# Reading a nanobody's interface with a sigma factor

The surface this nanobody covers is mostly helical, with hydrophobic side chains, charged groups and a few adjoining loops. It belongs to a Sigma-70 family RNA polymerase sigma factor from Micromonospora.

Target sequence: MIRNSSAVARAATHSPEPTPAELEATFAAFCDENFLRVERHLRARCADRNLVDEAVQETFITARAKWAQIRGFDQPLAWVLKTARYKLQGQQSRRNRTNTTMTDLDTVPPEFITQPTDPREADELLVAWLQQLPPRQAEVFVLFLDGWRDLDIAKMLGLAHTTVRAYKQQARQHLQRLAEQAGFNKPTTGRSS

Starting nanobody: EVQLVESGGGLVQPGGSLRLSCAASGRISSFLGMGWYRQAPGKGRELVAGIQRYADDTGYADSVKGRFTISRDNAKNTLYLQMNSLRPEDTAVYYCAFSSLPFLGGELIGYNYWGQGTLVTVSS

Predicted starting complex, target first:
């Protein structure tokens, strides 16, 4: 009885069936909060914008269809990120059968990126920098930026906890060097700019 | 649209304390870095402290290390600066800033949004 009451007690606050309007509103809020996170996660590991966009779209279509179930999970975003990785792998497998090159990740030169003039341009700069990291470091770091704890990152990526800590530090140092090379972290004394 | 509203400034004696707050509203889901800047009369704007939005990585100007503490409450979309052991040299208008790029230990880089500023005066 005790084992059932603890699990049921927490789930009991969600026993009433949500209305279609409640499901739509909560899904819209989830998308507004998390679409960019999911997109960045995939873009950090794949430079092909079309594959990423398609995988993101398929992921959110699937999430919408299953939202009544997913919203009850401890971490709905973890499920969505796992689903996104699966969808991307499927897209990449179809792409490999056409012998499409996989060298697109090396085509963005970091030393030529100018100061961004709007939020979208700034996001493209971040993605370009993430794509210059070793792939596992980029994956760890994008999840770190989204607020995931080290133990959760380790579970999500199948890494040791100590490896996650090391990759976070290495990625931070690499991004700091990229920012310095681009001129962003130069001290500005005596005048605002 | 994004709005940042600072509060908590005022007049305080040397050695005193103040706590600044910055409430953020609007479309803020894409911001990754946050910080406090200050501008003293006749001087340029300088970074005081920076923090990651979703992680505890912080950095401080040398002049404030050990006296100031940056923190945030993401549930309230609010950034804080606890200022202790205030000195006359800390007199400035303090601005919060939210940035589309992560805080990497230096200036907030990328596309930044700014608050209106709150005046802190440290005078005997």
């Amino acid at each position: 009885m005790i084992r059932n009451s603890s699990a049921v007690a927490r789930a009991a606050t969600h026993s009433p069936e949500p209305t279609p309007a409640e499901l739509e509103a909560t899904f819209a809020a989830f998308c507004d909060e998390n679409f960019l996170r999911v997109e960045r996660h995939l873009r950090a590991r794949c430079a092909d914008r079309n594959l990423v966009d398609e995988a993101v779209q398929e992921t959110f279509i699937t999430a919408r269809a299953k939202w009544a179930q997913i919203r009850g999970f401890d971490q709905p975003l973890a499920w969505v990120l796992k689903t996104a990785r699966y969808k991307l792998q499927g897209q990449q497998s179809r792409r490999n059968r056409t012998n499409t090159t996989m060298t697109d990740l090396d085509t963005v030169p970091p030393e030529f990126i100018t100061q961004p003039t709007d939020p979208r341009e700034a996001d493209e700069l971040l993605v370009a920098w993430l794509q210059q990291l070793p792939p596992r470091q980029a994956e760890v770091f994008v999840l770190f930026l989204d607020g995931w704890r080290d133990l959760d990152i380790a579970k999500m990526l199948g890494l040791a906890h100590t490896t996650v800590r090391a990759y976070k530090q290495q990625a931070r140092q690499h991004l700091q060097r990229l920012a310095e090379q681009a001129g962003f972290n130069k001290p500005t004394t005596g005048r605002s700019s | 649209e994004v709005q940042l509203v600072e509060s908590g400034g005022g007049l305080v004696q040397p050695g005193g304390s103040l706590r600044l707050s910055c409430a953020a509203s609007g479309r803020i889901s894409s911001f990754l870095g946050m910080g406090w800047y200050r501008q003293a009369p006749g001087k340029g704007r300088e970074l005081v402290a920076g923090i990651q939005r979703y992680a505890d990585d912080t950095g401080y100007a040398d002049s404030v290390k050990g006296r100031f503490t940056i923190s945030r409450d993401n549930a309230k979309n609010t950034l804080y600066l606890q200022m202790n052991s205030l000195r006359p040299e800390d007199t400035a208008v303090y601005y919060c800033a939210f940035s589309s790029l992560p805080f990497l230990g230096g200036e907030l880089i990328g596309y930044n949004y700014w608050g209106q500023g709150t005046l802190v005066t440290v005078s005997s």

All structures and binding effects here are computed, and none has been tested by experiment. Numbering runs sequentially along each chain, without an antibody numbering scheme. Each candidate carries one or more swaps in the binder and is compared with the parent, the best design up to that point.

## CDR2 and the neighbouring loops

Problem: Is a candidate with Tyr54 to Arg, Tyr111 to Asn and Asn112 to Gln worse at binding than the parent?

Solution: No, it is predicted to be better, and it becomes the parent. In CDR2, Tyr54 hydrogen-bonds to the target's Arg37. Arg54 instead forms a salt bridge with the target's Glu33, though it lies near Arg37's like charge. In CDR3, Asn111 keeps the target's Thr117 and Asp118 but loses Pro119, while position 112 has no steady contact either way. The salt bridge is a plausible benefit, but the three swaps share the credit.

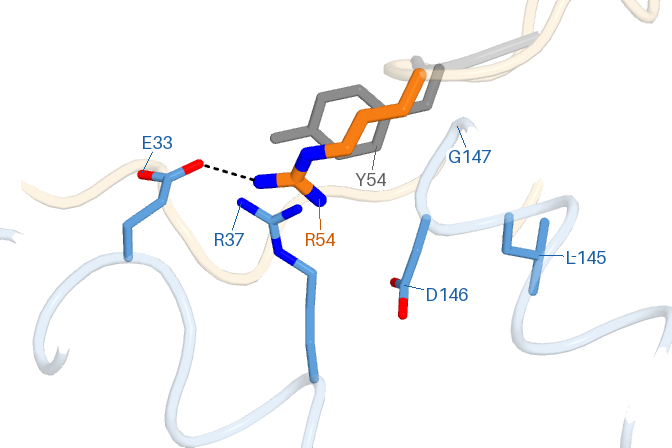
Tyr54 to Arg near the target's Glu33, Arg37 and Asp146, with the old side chain gray, the new one orange and target residues blue. Dashes in these pictures mark polar contacts in a single prediction; some don't hold up in repeat predictions, and the text doesn't count them.

Problem: How do Pro102 to Met, Glu107 to Asn and Asn111 to His, all in CDR3, alter the interaction?

Solution: The predicted interaction is diminished, so the parent stays. Pro102 rests against the target's Leu126 and Leu145, whereas Met only grazes Leu126 and Phe141. Position 107 still brushes the target's Asn185, and His111 trades its packing for a backbone hydrogen bond to the target's Gln115. The binder shifts and loses its Arg54 salt bridge, so the cost may extend beyond CDR3.

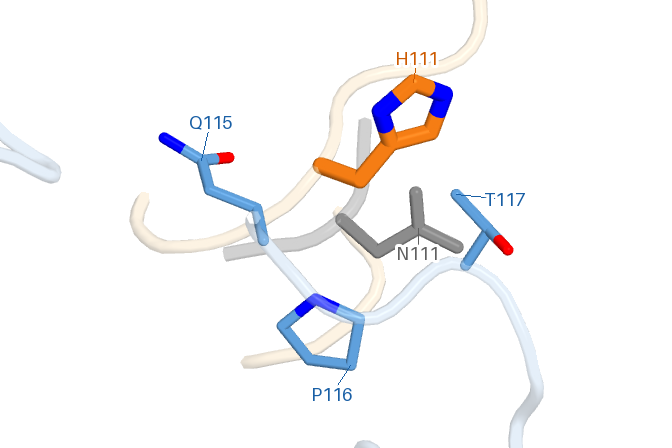
Asn111 to His near the target's Gln115, Pro116 and Thr117, with the old binder laid onto the new pose.

Problem: If built, would a candidate with Ser30 to Thr and Asp57 to Glu beat the parent?

Solution: Most likely yes, by prediction, and both swaps carry forward. Position 30 in CDR1 only skims the target's Leu36 and Pro119, before and after. In CDR2, Glu57 retains contact with the target's Phe144 and the salt bridge to Arg172, and now also lies against that arginine. Its extra methylene may improve the fit, although neither swap is tested alone.

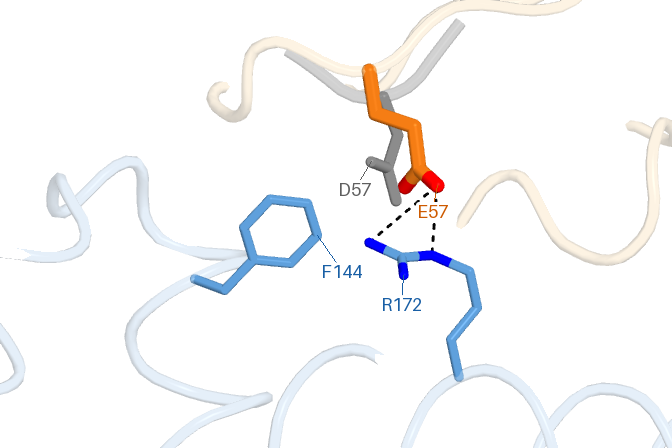
Asp57 to Glu beside the target's Phe144 and Arg172.

## Contacts of CDR1 and CDR3

Problem: Would you expect Ser29 to Asn and Leu101 to Phe to destabilise the complex?

Solution: No, predicted stability stays about the same, and the parent is kept. Asn29 loses a faint touch on the target's Asp32 and Glu33. Phe101 keeps the target's Leu126 and exchanges Ala122 for Leu125 and Trp129 as the binder shifts. One set of hydrophobic contacts seems to substitute for another.

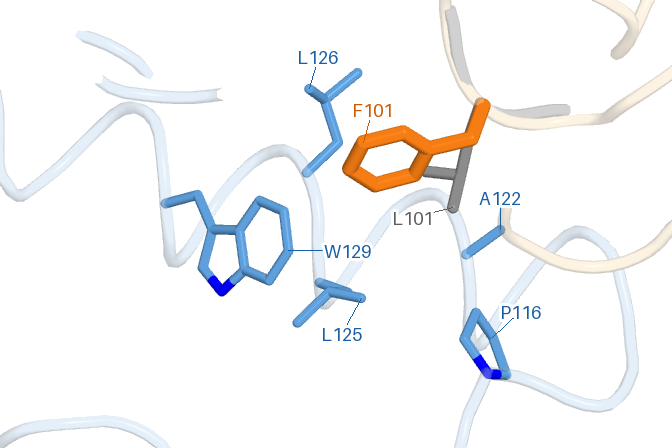
Leu101 to Phe among the target's Ala122, Leu125, Leu126 and Trp129.

Problem: Does Leu104 to Ile make a worse binder than the parent?

Solution: No, the two are predicted to be equivalent, so Leu stays. Both side chains sit against the target's Leu175 and Gln176. They match in size and hydrophobicity, and the site appears indifferent to where the chain branches.

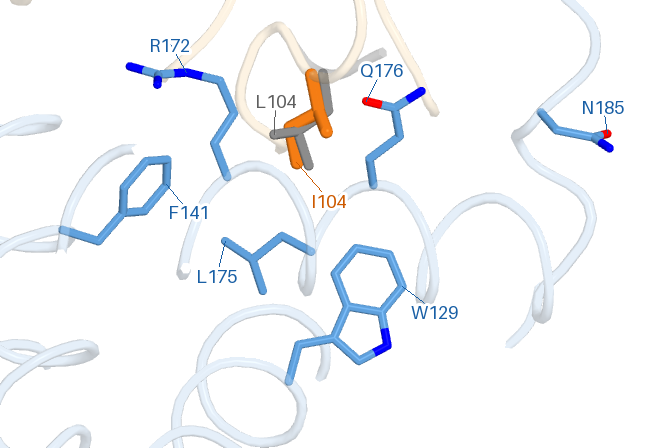
Leu104 to Ile near the target's Leu175 and Gln176.

## Charged and uncharged surfaces

Problem: What do Arg54 to Tyr and Gly105 to Asp do to the interaction?

Solution: They diminish it in the model and are dropped. Tyr54 still contacts the target's Arg37 and Asp146, but offers Glu33 a hydrogen bond in place of a salt bridge. Asp105 presses on the target's Gln176, which Gly only brushed. Losing the charge pair is a plausible cost, as is losing glycine's flexibility in CDR3.

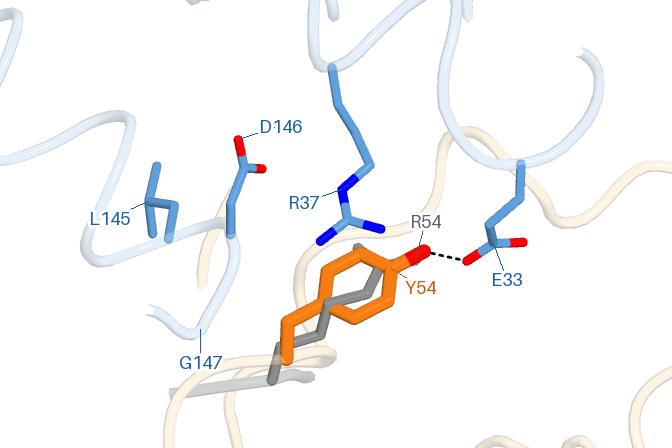
Arg54 to Tyr near the target's Glu33, Arg37 and Asp146.

Problem: Would Ser29 to His outdo the parent?

Solution: Probably not; they are predicted to be even, and Ser stays. Ser29 hardly reaches the target's Asp32 and Glu33, and His makes no lasting contact, so there seems little to lose. A new hydrogen bond from the binder's Asn111 to the backbone of the target's Thr117 brings no evident gain.

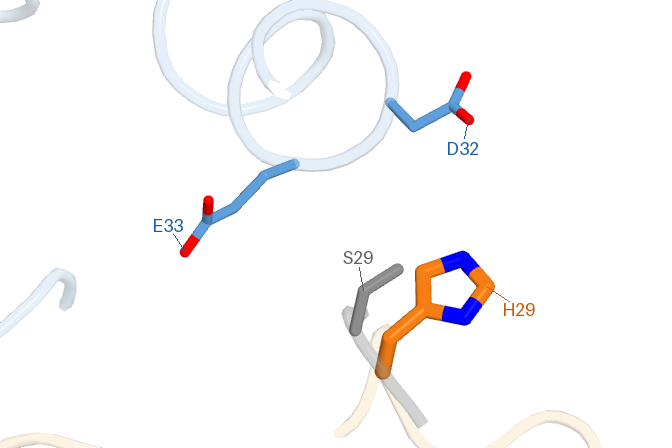
Ser29 to His near the target's Asp32 and Glu33.

Problem: Should Asp56 to Glu, Leu101 to Ile and Leu104 to Ile destabilise the complex?

Solution: No, computed stability is essentially unchanged, and the parent stands. Position 56 in CDR2 has no steady partner either way. Ile101 keeps the target's Ala122 but loses Leu126, while Ile104 adds Trp129. CDR1 gains contacts with the target's Leu36 and Arg40 as others fade elsewhere, so the changes may cancel.

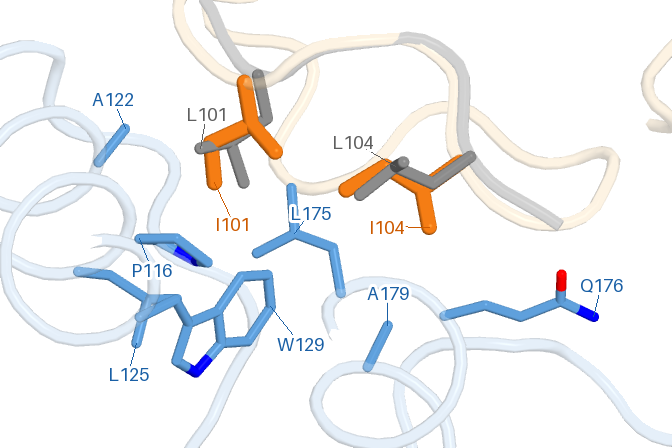
Leu104 to Ile and Leu101 to Ile near the target's Ala122, Trp129, Leu175 and Gln176.

Problem: Is the Thr30 to Val candidate a poorer binder than the parent?

Solution: No, it is predicted to be equivalent, and Thr remains. Replacing a hydroxyl with a methyl turns light touches on the target's Leu36 and Pro119 into firmer packing on Pro119. That extra nonpolar contact apparently counts for little.

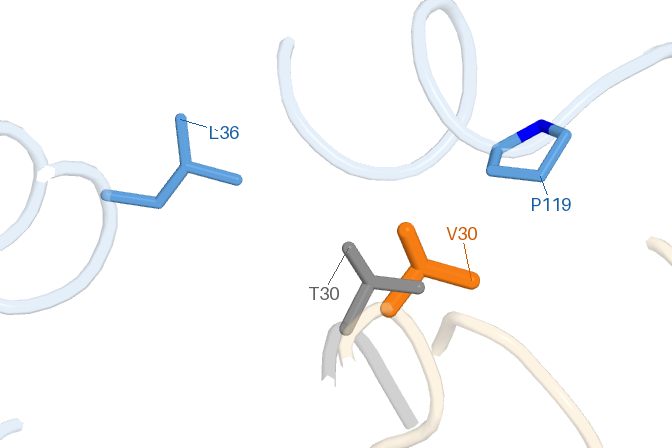
Thr30 to Val near the target's Leu36 and Pro119.

Problem: How does the interaction respond to Leu104 to Pro with Tyr113 to His?

Solution: It is predicted to be greatly diminished, so neither swap is kept. Pro104 still meets the target's Gln176 but no longer Leu175, and His113 loses a slight contact with the target's Pro119. Proline is shorter than leucine and constrains the backbone, making it the likelier culprit, though the pair is not separated.

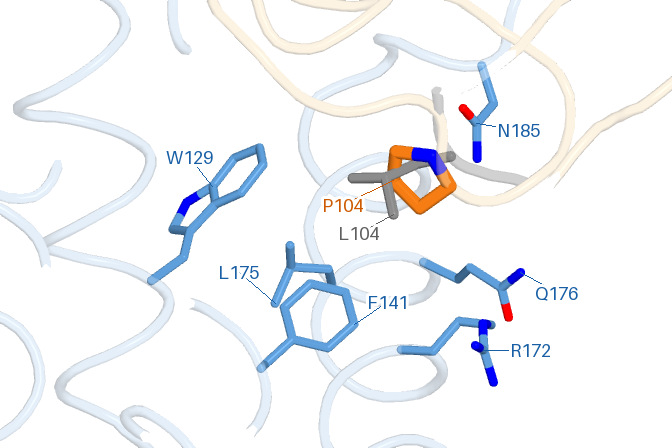
Leu104 to Pro near the target's Leu175 and Gln176.

## The surface around the target's Glu33 and Arg37

Problem: If Arg54 to Glu were built, would it beat the parent?

Solution: Probably not; it is predicted to fall short, and Arg stays. The reversed charge forms a salt bridge with the target's Arg37 but now lies near the like charge of Glu33. With the target's Asp146 also alongside, this patch appears to suit a positive side chain better, even though either charge finds a partner.

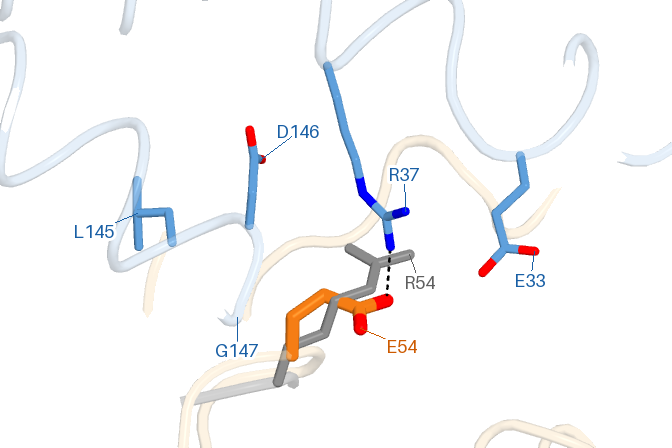
Arg54 to Glu near the target's Glu33, Arg37 and Asp146.

Problem: Would you expect Arg54 to Tyr, Gly105 to Asp and Ile109 to Leu to destabilise the complex?

Solution: Yes, the modelled complex is destabilised, and the parent is retained. Tyr54 loses the link to the target's Glu33. In CDR3, Leu109 leaves the target's Trp129 and Phe184 for the small Ala179. The pose moves, and Asp105 gains a salt bridge to the target's Arg172 and a hydrogen bond to Gln176, apparently too little to compensate.

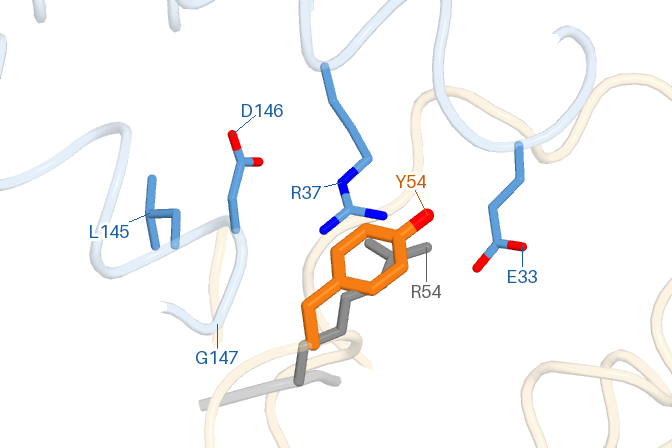
Arg54 to Tyr beside the target's Glu33, Arg37 and Asp146.

## Side-chain shape in CDR1 and CDR3

Problem: Is a Leu32 to Pro candidate worse at binding than the parent?

Solution: Yes, it is predicted to be far worse and is discarded. Leu32 in CDR1 only grazes the target's Arg40 and Leu126, so losing those contacts hardly explains the size of the drop. Proline may distort the loop: the binder shifts, and its Ser100 and Ile109 lose the target's Pro119 and Trp129, respectively.

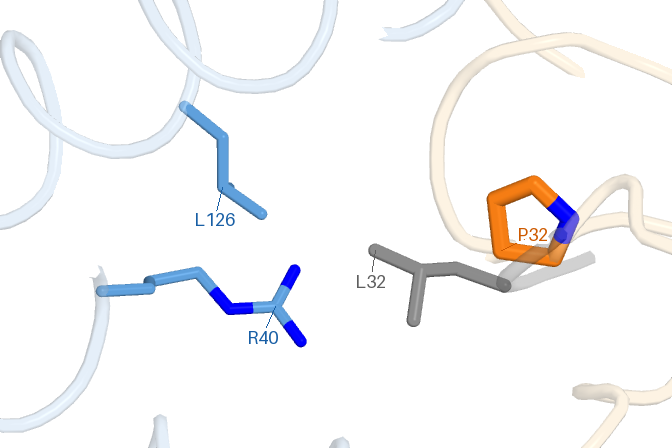
Leu32 to Pro near the target's Arg40 and Leu126.

Problem: How do Ser100 to Leu and Leu104 to Ser change the interaction?

Solution: The computed interaction is greatly diminished, so the parent stays. In a shifted pose, Leu100 adds the target's Asp118 and Ala122 to its contact with Pro119. Small, polar Ser104 loses the target's Leu175 and only brushes Arg172 and Gln176. That loss may dominate, but the pairing hides what Leu100 would do alone.

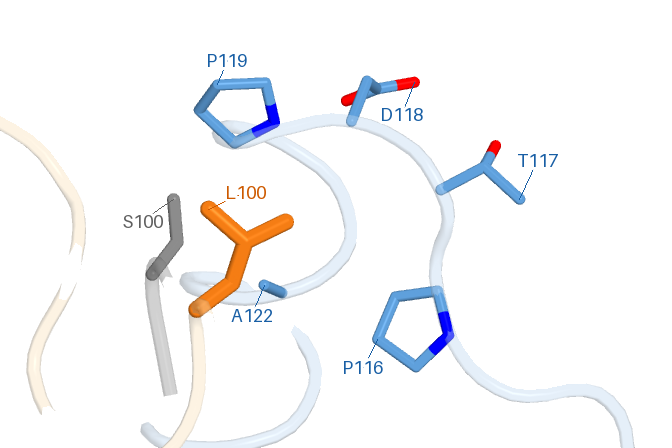
Ser100 to Leu near the target's Asp118, Pro119 and Ala122.

Problem: Would a candidate with Ser29 to Ala and Thr30 to Pro overtake the parent?

Solution: Probably not; the prediction has them level, and the parent remains. Ala29 skims the target's Asp32 and Glu33 as Ser does, while Pro30 settles on the target's Pro119. Although the pose moves, this stretch of CDR1 seems to accept proline more readily than position 32.

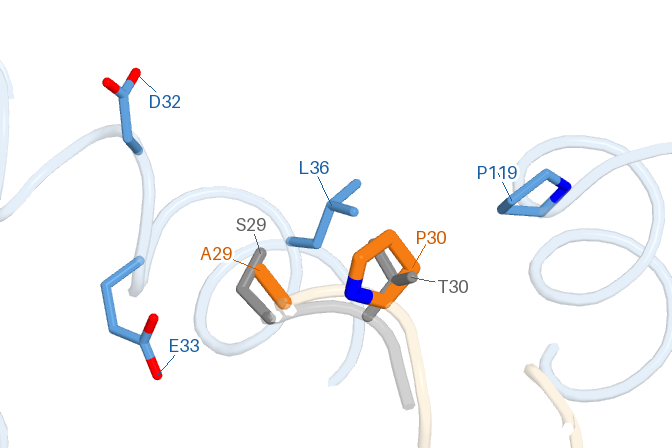
Thr30 to Pro and Ser29 to Ala near the target's Asp32, Glu33, Leu36 and Pro119.

## Around the target's Trp129, Phe184 and Pro119

Problem: Is Ile109 to Gln likely to destabilise the complex?

Solution: Yes, it is predicted to, and Ile is kept. Ile109 lies against the target's Trp129 and Phe184, whereas Gln gives up both to hydrogen-bond with Asn185. A polar contact that competes with water is probably poor payment for uncovering aromatic surface.

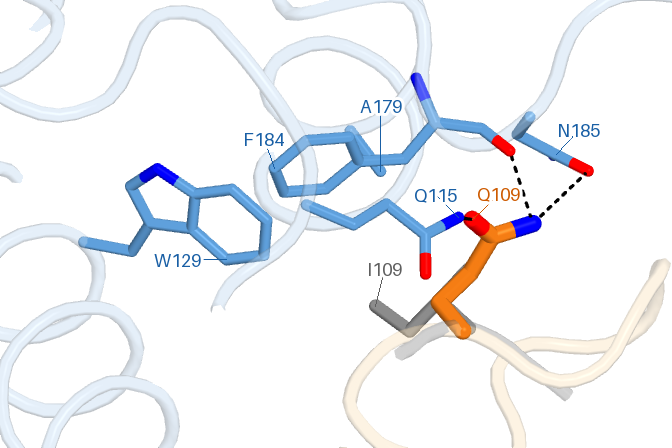
Ile109 to Gln near the target's Trp129, Phe184 and Asn185.

Problem: Do Leu32 to Met, Ala55 to Ile and Ile109 to Leu make a worse binder than the parent?

Solution: Yes, far worse by prediction, and all are dropped. Met32 packs against the target's Arg40, Leu126 and Leu145, and Ile55 in CDR2 adds the target's Gly147 to Phe144. Leu109 again exchanges the target's Trp129 and Phe184 for Ala179. That exchange may hurt, or the other swaps may crowd the interface; the contacts cannot apportion the loss.

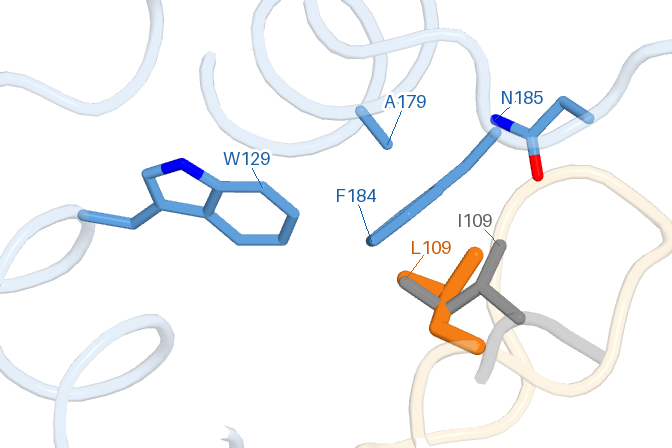
Ile109 to Leu near the target's Trp129, Ala179 and Phe184.

Problem: How does Ser100 to Ile alter the interaction?

Solution: The predicted interaction is enhanced, and this candidate becomes the parent. Ser100 meets only the target's Pro119, while Ile also reaches Ala122 and Asp123, plausibly filling space that serine leaves open. CDR1 gains contacts with the target's Glu33, Leu36 and Arg40, although the binder's Glu57 loses Phe144 and its Leu101 loses Ala122.

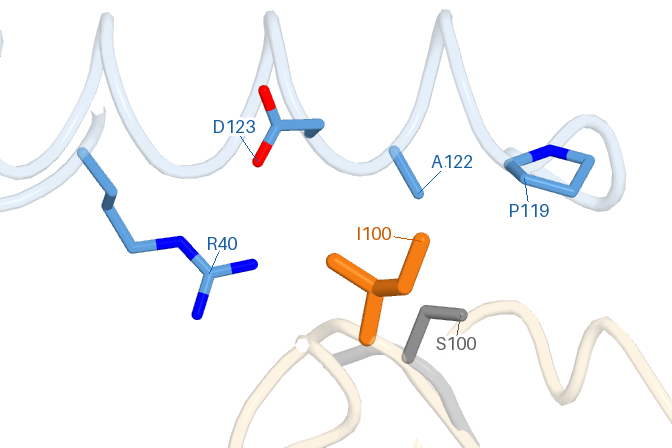
Ser100 to Ile near the target's Pro119, Ala122 and Asp123.

## What this target wants

The best design overall carries Thr30, Arg54, Glu57, Ile100, Asn111 and Gln112. It is predicted to bind far better than the starting nanobody, with a confidently modelled interface.

Final nanobody: EVQLVESGGGLVQPGGSLRLSCAASGRISTFLGMGWYRQAPGKGRELVAGIQRRADETGYADSVKGRFTISRDNAKNTLYLQMNSLRPEDTAVYYCAFSILPFLGGELIGNQYWGQGTLVTVSS

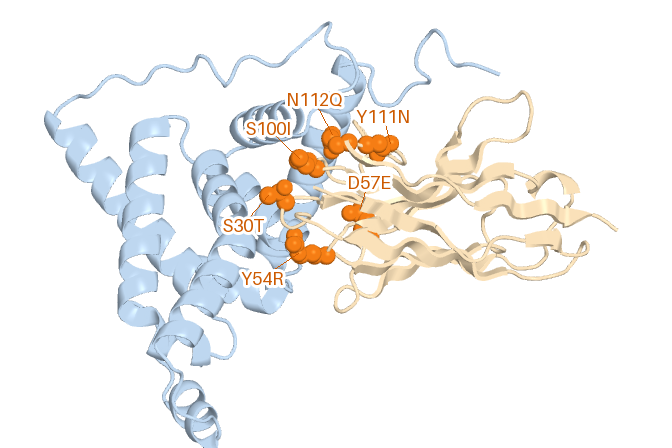
The whole final complex, with the target pale blue, the binder pale orange and side chains that differ from the start as orange spheres.

The predictions favor a hydrophobic CDR3. Ile100 covers the target's Pro119 and Ala122, Leu101 and Pro102 meet Leu126, and Ile109 lies on Trp129 and Phe184. Position 104 takes Leu or Ile against the target's Leu175.

In CDR2 they favor matched charges. Arg54 ends up bridging the target's Glu33 and Asp146, and an acidic residue at 57 pairs with the target's Arg172. Positions 29 and 30 tolerate variety, and 101 accepts the other hydrophobic residues tried.

The clearest things to avoid, each predicted to weaken binding on its own, are Pro at 32, Glu at 54 and Gln at 109. Tyr at 54, Met at 102, Pro or Ser at 104, Asp at 105 and Leu at 109 are also suspect, though they appear only alongside other swaps. In these models, a new hydrogen bond or salt bridge is a doubtful bargain when it costs existing hydrophobic packing.